Fitting a nanobody to a charged helical surface of a glycosyl transferase

The site on this Bacillota glycosyl transferase posed a mixed chemical problem. Its helices placed aromatic and aliphatic side chains right beside acidic and basic ones, so a binder had to cover greasy surface while leaving the charged groups with either water or a polar partner. The binder was a nanobody (VHH), and all of its structures and binding effects were computed, with none measured in the lab.

Target sequence: MDNIKTFFKNQKEAAEAINYIIDSYWEDRIDEKNMIELLKGIMRNNDSLIFKDNEFVTLLKQKCGKRRLEIALKIKEQM

Starting nanobody: QLQLVESGGGLVQPGGSLRLSCAASGFIFSDKALAWVRQPHGKGLEYIATITILFDLKWYSDSVKGRFTISRDNAKNTLYLQMNSLKPEDTAMYYCARLRKYSRRFIIDYKGQGTQVTVSS

Predicted starting complex, target first:
């Protein structure tokens, strides 16, 4: 269950993990609770990698896309 | 039998408020994402608010954001829409909708019969 790592070396790996988790939610491989907890963990553990001036960094905007980051932003607002 | 029954519509003056209710039956209410959609006369459906299952994550169209509030009461199987600061352009038939996942988005899988909201002097 906890095979998804939440500390990342670079922005590309963090983006790929965010995409995997959100795609897994839409494909019903994980539920809403698990998606939220995993995304909170990633955003908490990699804040400086993912955010600059309270915005997602450019690579995340490009790699994740608007729809996925809308979900991530809504979850961030609850942190 | 699956049912979504809207109520609470009516005639209201601009600036007024209304609260719509949607009574649900025939499915496990707490397991579904839900929406309010509206249809002005002679126009297409507009999604105006959605609410998800566990976190009550809420989404509003730009046309209603800040004025309308979606909520749900799983114990009563009821979805609500609080509408404040109503404008003539809010005049429409308002529908409660059950959503399902399709192609990485929510789509309507069942829509009620609707309740008319008319905002006029």
């Amino acid at each position: 269950m906890d095979n998804i790592k939440t500390f990342f070396k670079n922005q590309k790996e963090a983006a790929e993990a965010i995409n995997y988790i959100i795609d897994s939610y839409w494909e019903d491989r994980i539920d809403e609770k698990n998606m939220i907890e995993l995304l909170k963990g990633i955003m908490r553990n990699n804040d400086s990698l993912i955010f600059k001036d309270n915005e997602f960094v450019t690579l995340l905007k490009q790699k994740c896309g608007k729809r996925r980051l809308e979900i991530a932003l809504k979850i961030k607002e609850q942190m | 039998q699956l049912q979504l029954v809207e109520s609470g519509g009516g005639l209201v003056q601009p600036g007024g408020s209304l609260r719509l209710s949607c009574a649900a039956s025939g499915f496990i209410f707490s397991d579904k994402a839900l929406a309010w959609v509206r249809q002005p006369h002679g126009k297409g459906l507009e999604y105006i608010a959605t609410i998800t299952i566990l976190f009550d994550l809420k989404w509003y169209s730009d046309s209603v954001k800040g004025r309308f509030t979606i909520s749900r009461d799983n114990a009563k199987n009821t979805l609500y829409l609080q509408m404040n600061s109503l404008k003539p352009e809010d005049t429409a038939m308002y529908y409660c909708a059950r959503l399902r996942k399709y192609s990485r988005r929510f789509i309507i899988d069942y829509k009620g019969q609707g309740t008319q909201v008319t905002v006029s002097s």

Residues are numbered sequentially along each chain, without an antibody scheme. In the starting model, binder T52, L54 and F55 in the CDR2 loop hydrogen bonded to target E32, while binder K101, R104 and F106 in CDR3 gathered around target W26. Each variant was made from the best design up to that point, called the parent sequence, and compared with it.

L34->M + S103->G was predicted to weaken binding greatly. Neither binder residue, L34 just after CDR1 or S103 in CDR3, had held a steady target contact, yet the variant could not be placed reliably. Glycine may have loosened the loop, but the contacts did not explain the loss.

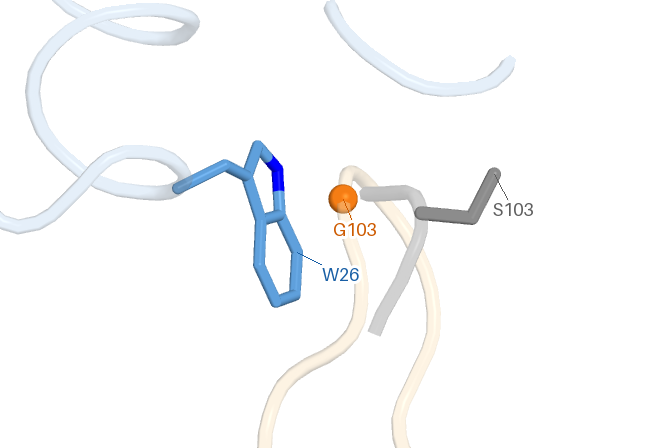
S103->G near target W26, with the variant laid onto the parent's pose, the old side chain in gray, the new one in orange and target residues in blue. Throughout, dashed lines are the polar contacts of just the one model drawn; the text goes by what most predictions agree on, which may be fewer bonds.

W59->K was predicted to impair binding severely. Binder W59, just past CDR2, had only grazed target E70, and the lysine variant had no dependable pose. So light a contact suggested that the tryptophan mattered for another reason, perhaps as support for the nanobody's own structure.

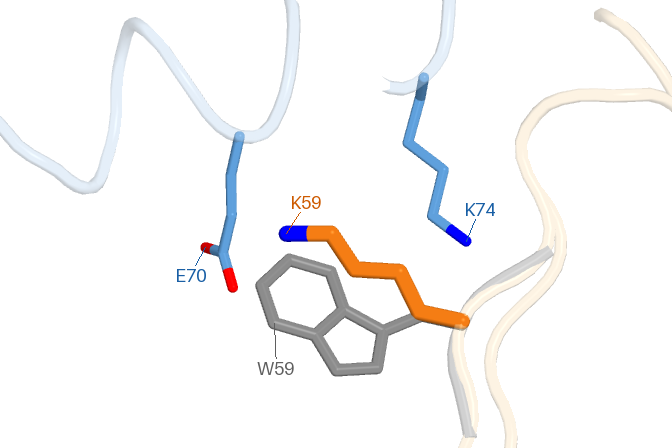
W59->K overlaid on the parent's pose, beside target E70 and K74.

F55->L + R104->T was predicted to be harmful. Binder F55 had rested against target I36 and Q78, while binder R104 had formed salt bridges with target D23 and E27. With both loops altered and no convincing complex to inspect, the loss could not be assigned to either replacement.

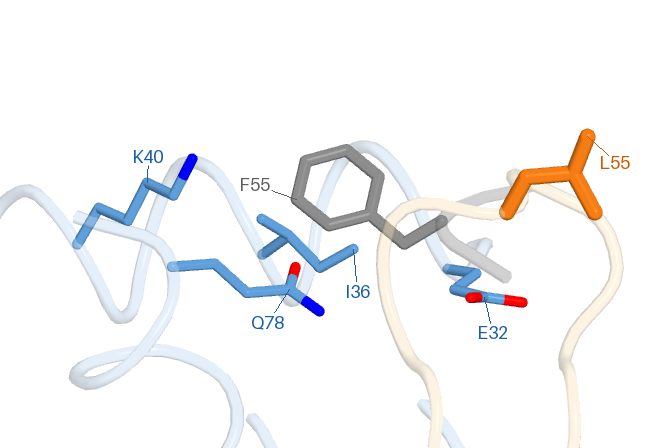
F55->L with target E32, I36, K40 and Q78.

For T52->W + F55->I, binding was predicted to diminish sharply. The pair removed the threonine that hydrogen bonded to target E32 and the ring that lay on target I36 and Q78. No reliable pose emerged, so the loop as it then stood may have been unable to accommodate the new shapes.

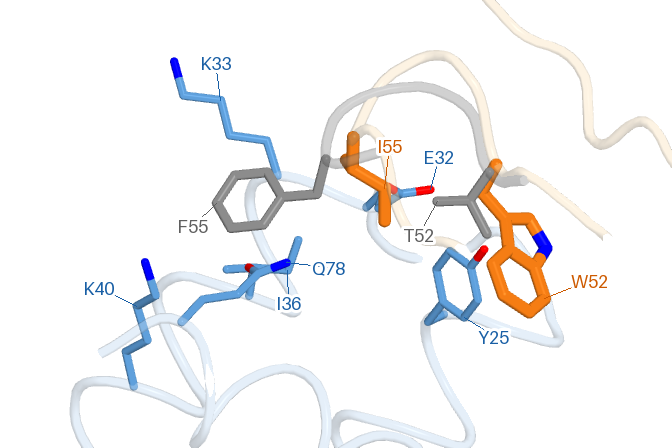
T52->W + F55->I overlaid on the parent's pose, with target Y25, E32, K33, I36 and Q78.

I53->P + D56->L was predicted to improve binding, and the variant became the parent sequence. Binder P53 only brushed target E32, as the isoleucine had. Binder D56 had lacked a steady contact, whereas L56 lay against target E32 and I36 and made backbone hydrogen bonds to E32 and Q78. Exchanging an acid for a nonpolar side chain near a glutamate plausibly helped, and proline may have stiffened CDR2, but the two were not tested separately.

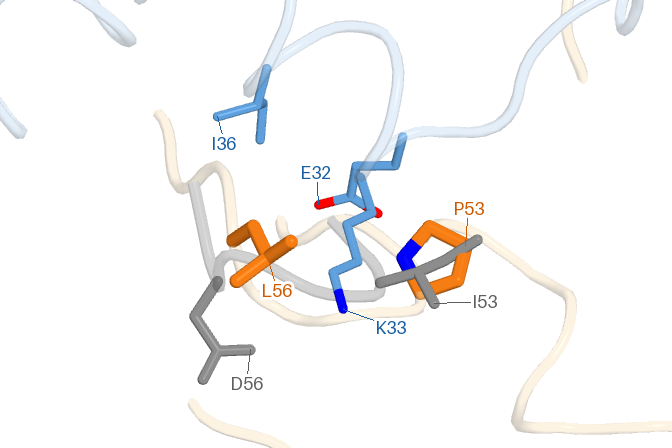
I53->P + D56->L beside target E32, K33 and I36.

L34->M + F55->I was predicted to strengthen binding, and both replacements were carried forward. In this parent, binder F55 had only skimmed target E32. I55 made a backbone hydrogen bond to that glutamate and settled against target I36, K74 and I75, a good chemical match for a branched aliphatic side chain. Binder P53, L54 and L57 also gained packing against target E32, I36 and E70, respectively, and binder R105 no longer sat near the like charge of target R67. Binder M34 made no steady target contact, although an indirect contribution could not be excluded.

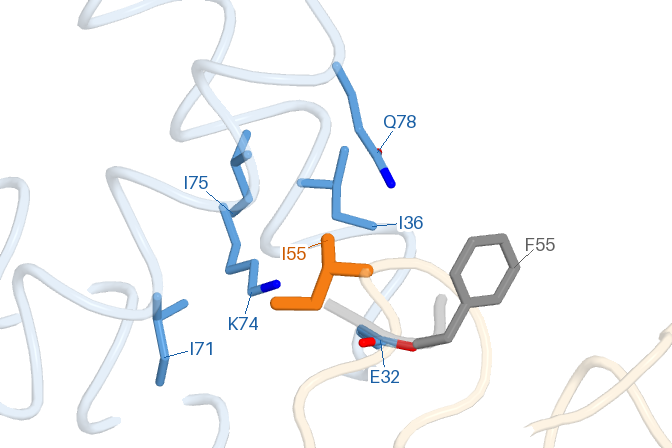
F55->I among target E32, I36, I71, K74, I75 and Q78, with the old binder laid onto the new pose.

I55->N + K101->W was predicted to be very harmful. Asparagine put a polar amide where binder I55 had met nonpolar surface. Tryptophan removed the amine of binder K101, a residue that had paired with target D28 and hydrogen bonded to the backbone of target Y25 and I30. Either change could have accounted for the lack of a credible pose.

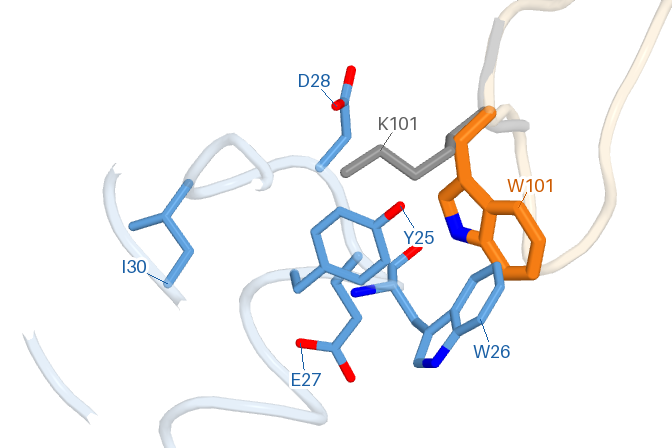
K101->W overlaid on the parent's pose, near target Y25, W26, D28 and I30.

T52->R was predicted to diminish binding greatly. The hydrogen bond from binder T52 to target E32 gave way to a complex that could not be modelled with confidence. Arginine beside a glutamate can look attractive, but its long, charged side chain probably did not suit the space available.

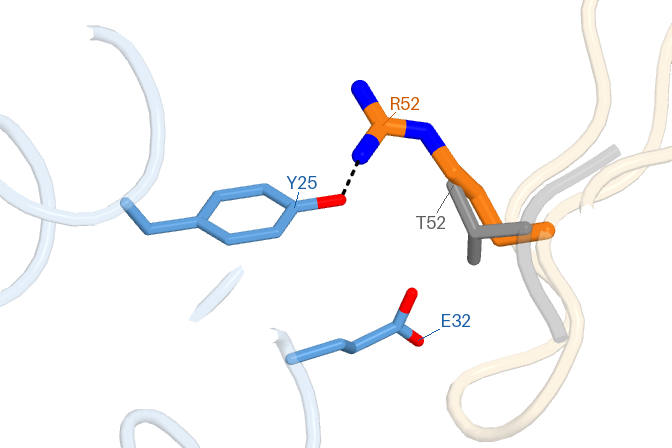
T52->R beside target Y25 and E32.

With L54->Y + F106->I, binding was predicted to weaken. Binder Y54 kept the leucine's contacts, including packing against target E32, K33 and I36, while binder I106 lost the phenylalanine's contact with target W26. Binder K101 also lost its hydrogen bond to the backbone of target Y25, and some CDR2 packing disappeared. The missing aromatic contact was a plausible cause, though the tyrosine could have contributed.

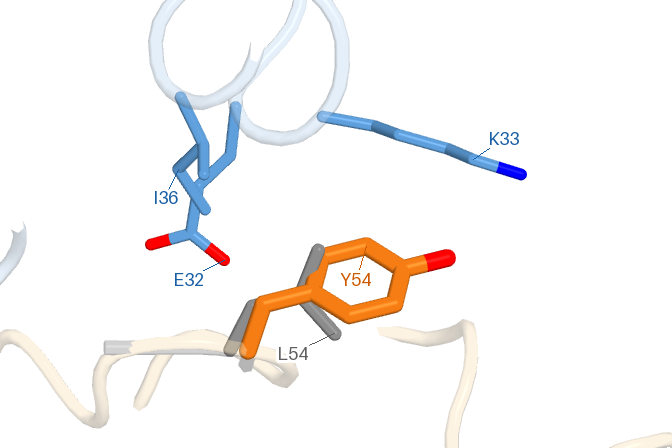
L54->Y with target E32, K33 and I36.

T52->L + K101->A was predicted to impair binding. Binder L52 gave up the hydrogen bond to target E32 and made only glancing contact with Y25 and E32. Binder A101 still touched target W26 but had neither the lysine's salt bridge nor its hydrogen bonds, and binder F106 shifted from target W26 to Y25. Polar interactions had apparently been traded for too little packing.

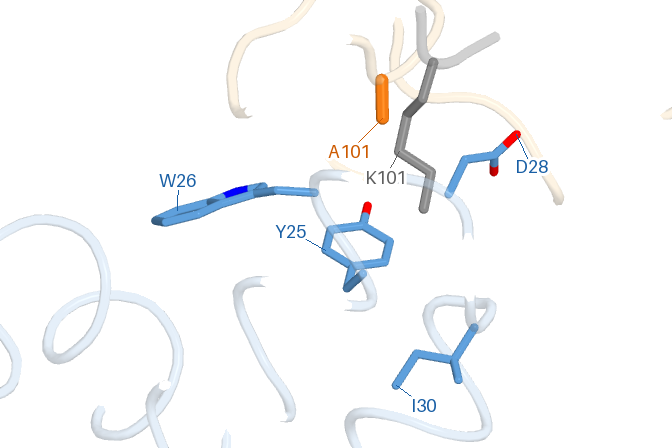
K101->A with target Y25, W26, D28 and I30.

T52->S was predicted to be highly harmful. Serine retained a hydroxyl that could in principle bond to target E32, yet no trustworthy pose was found. This suggested that a hydroxyl was not enough, and that threonine's methyl group supplied useful bulk or restrained the local conformation.

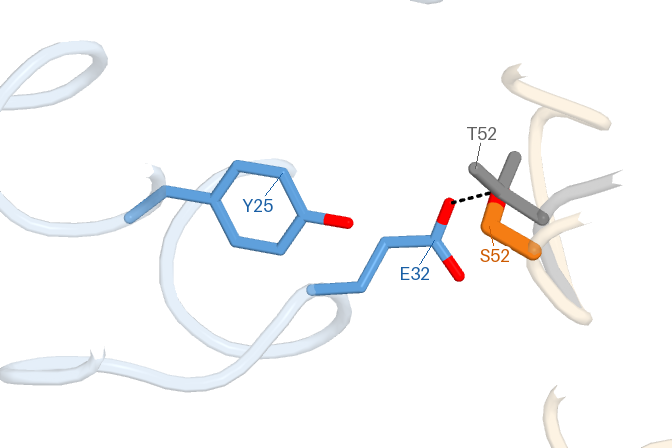
T52->S beside target Y25 and E32.

T52->W was predicted to boost binding greatly and gave the new parent sequence. In place of the threonine's hydrogen bond, binder W52 spread across target Y25, W26, E32, M35 and I71. Binder I55 gained a backbone hydrogen bond to target Q78, and binder L57 gained packing against target K74. Covering this largely nonpolar patch with a broad indole ring apparently outweighed the cost to binder K101, which lost its packing against target D28 and its hydrogen bond to I30.

W52 and I55 together had been strongly unfavorable in the starting sequence. The only differences now were binder M34, P53 and L56, so the predicted value of the pair depended on its surroundings, most plausibly the shape of CDR2.

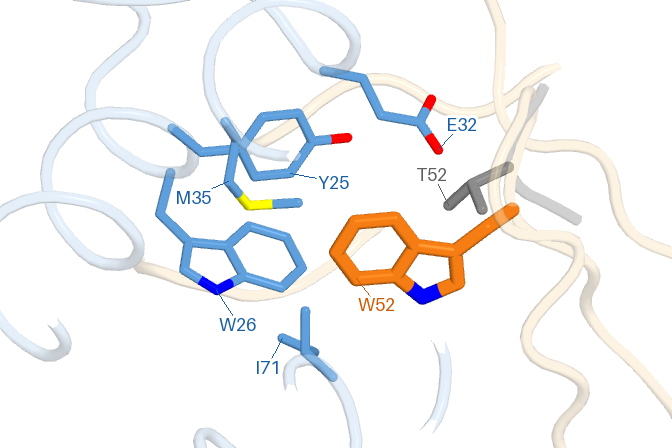
T52->W among target Y25, W26, E32, M35 and I71.

W52->M was predicted to weaken binding. Of the tryptophan's partners, methionine kept only target Y25, and a new contact between binder I55 and target I71 did not make up the difference. A slim, flexible nonpolar chain seemed unable to cover what the ring had covered.

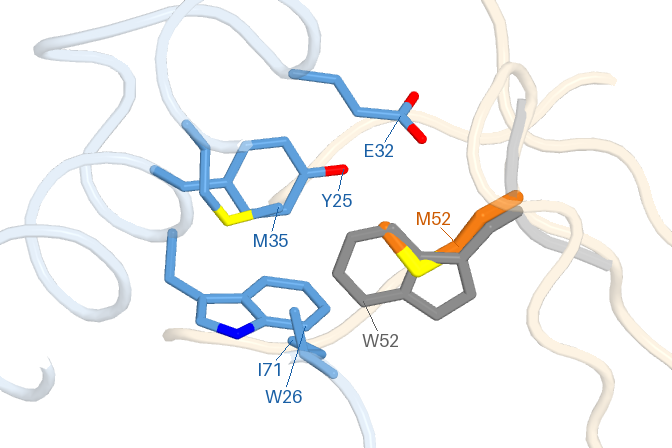
W52->M among target Y25, W26, E32, M35 and I71.

Reverting I55->F was predicted to impair binding badly. Binder F55 lay against target E32, K33 and I36, without the isoleucine's contacts to K74 and I75 or its backbone hydrogen bonds to E32 and Q78. Binder L57 moved off target E70 and I71 and onto I75, and binder R105 again approached target R67. The larger ring probably forced the loop to sit differently.

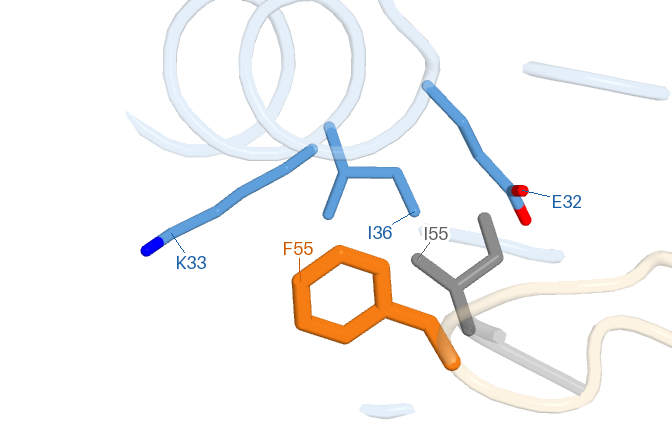
I55->F beside target E32, K33 and I36, with the old binder laid onto the new pose.

For I55->D, binding was predicted to diminish steeply. Aspartate held none of the isoleucine's target contacts, and binder P53, L54 and L57 lost packing against target E32, I36 and E70, respectively. A carboxylate is costly to strip of water, and a nonpolar patch next to a glutamate probably offered it nothing in return.

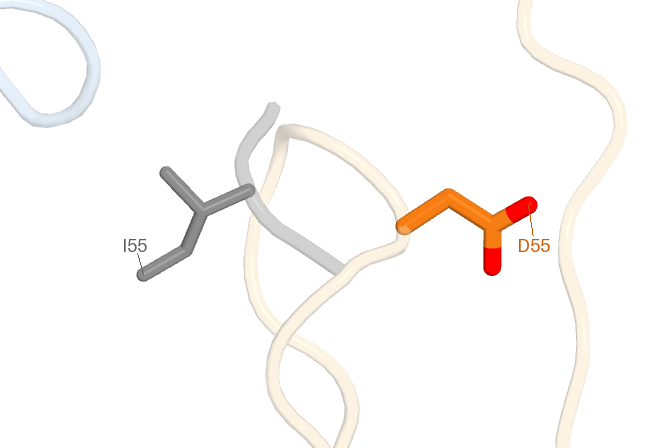
I55->D with the old binder laid onto the new pose and no target residue drawn.

W52->R + R105->E was predicted to be severely harmful. Binder R105 had made only faint contact with target W26, whereas binder W52 had been extensively packed, and the variant could not be positioned with any certainty. Loss of the ring was the likelier cause, given the other results at position 52, but the charge reversal was not tested alone.

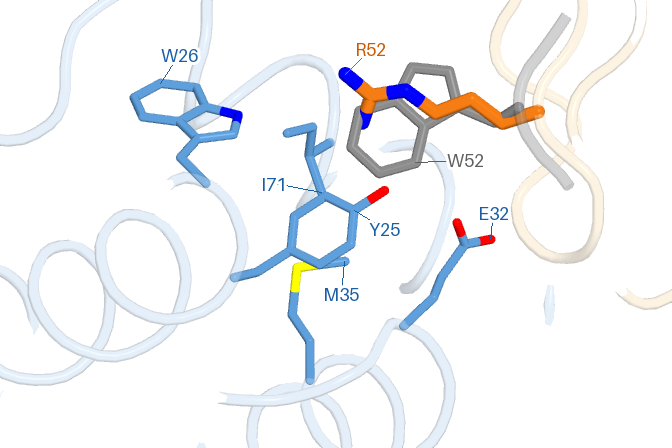
W52->R with target Y25, W26, E32, M35 and I71.

L57->Y was predicted to weaken binding substantially. Binder L57 had lain against target E70, I71 and K74. Tyrosine kept E70 and K74 and added a hydrogen bond to E70, but it lost I71, and binder I55 lost its backbone hydrogen bond to target Q78. The new polar contact apparently could not replace the leucine's fit, although these modest changes only partly explained so large a drop.

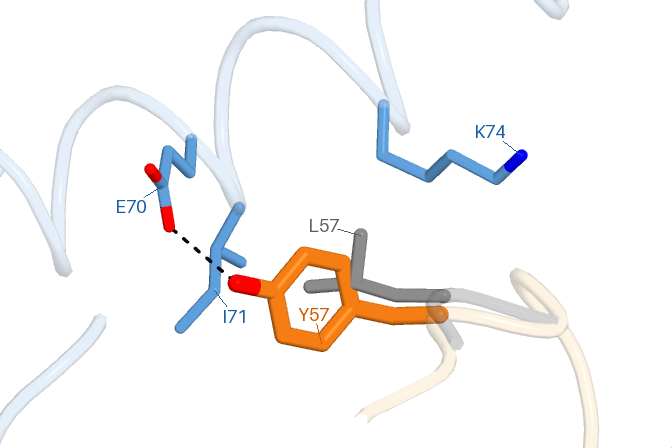
L57->Y against target E70, I71 and K74.

R104->M was predicted to be harmless, leaving binding about the same, and the parent sequence was retained. Methionine kept the packing against target W26 but lost the salt bridges to D23 and E27 and the backbone hydrogen bond to R67. It also removed a positive charge from beside target R68. Relief of that repulsion may have offset the losses, or the salt bridges may have been worth little in competition with water.

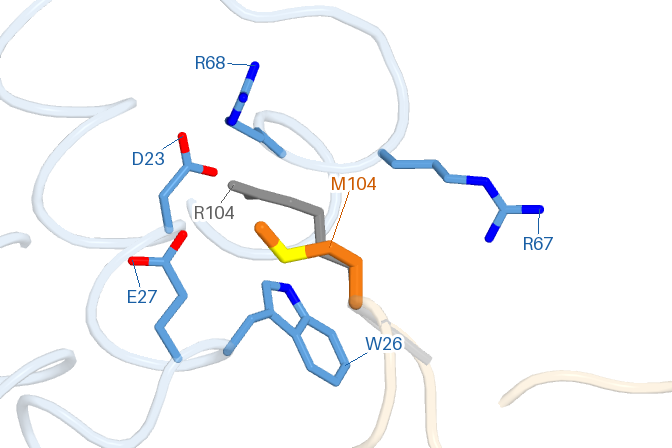
R104->M with target D23, W26, E27, R67 and R68.

I55->K + K101->Y was predicted to impair binding drastically. One replacement put a positive charge where binder I55 had met target I36, K74 and I75, and the other removed the charge that had paired with target D28. Both looked chemically unfavorable, but the variant gave no reliable pose and their effects could not be separated.

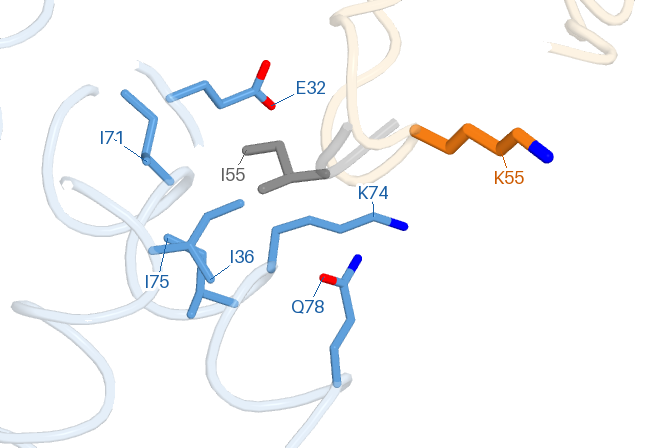
I55->K overlaid on the parent's pose, among target E32, I36, I71, K74, I75 and Q78.

The best design overall carried L34->M + T52->W + I53->P + F55->I + D56->L. Together these replacements were predicted to strengthen binding greatly over the starting nanobody, and the interface was modelled with confidence.

Final nanobody: QLQLVESGGGLVQPGGSLRLSCAASGFIFSDKAMAWVRQPHGKGLEYIATIWPLILLKWYSDSVKGRFTISRDNAKNTLYLQMNSLKPEDTAMYYCARLRKYSRRFIIDYKGQGTQVTVSS

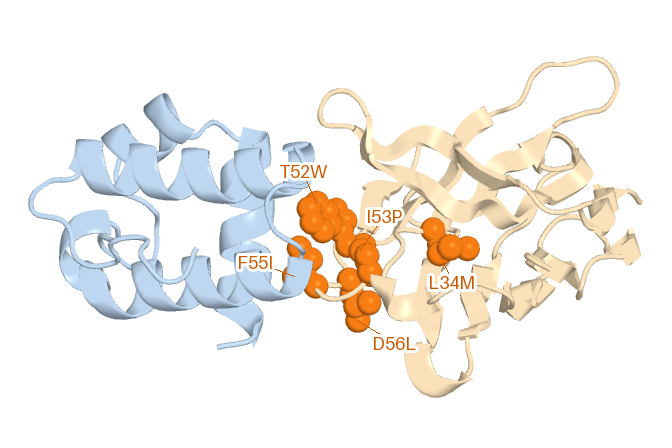
The whole final complex, with the target in pale blue, the binder in pale orange and the side chains that differ from the start as orange spheres.

For this target, the predictions favored a closely fitted, nonpolar CDR2 that made its hydrogen bonds through the backbone. Binder position 52 did best as a tryptophan covering target Y25, W26, E32, M35 and I71. Position 55 did best as an isoleucine against target I36, K74 and I75, and position 57 as a leucine reaching target I71. Binder P53 and L54 completed the packing around target E32. Binder M34 and L56 were not among the final contacts, but with P53 they formed the background in which W52 and I55 paid off.

In CDR3, the predictions favored keeping binder K101 paired with target D28 and binder F106 against target W26, although both were changed only alongside other positions. Binder position 104 accepted either arginine or methionine against target W26, so its charge appeared dispensable. The models argued against arginine or side chains smaller than tryptophan at binder position 52, against charged, polar or aromatic ones at 55, and against tyrosine at 57 or lysine at 59.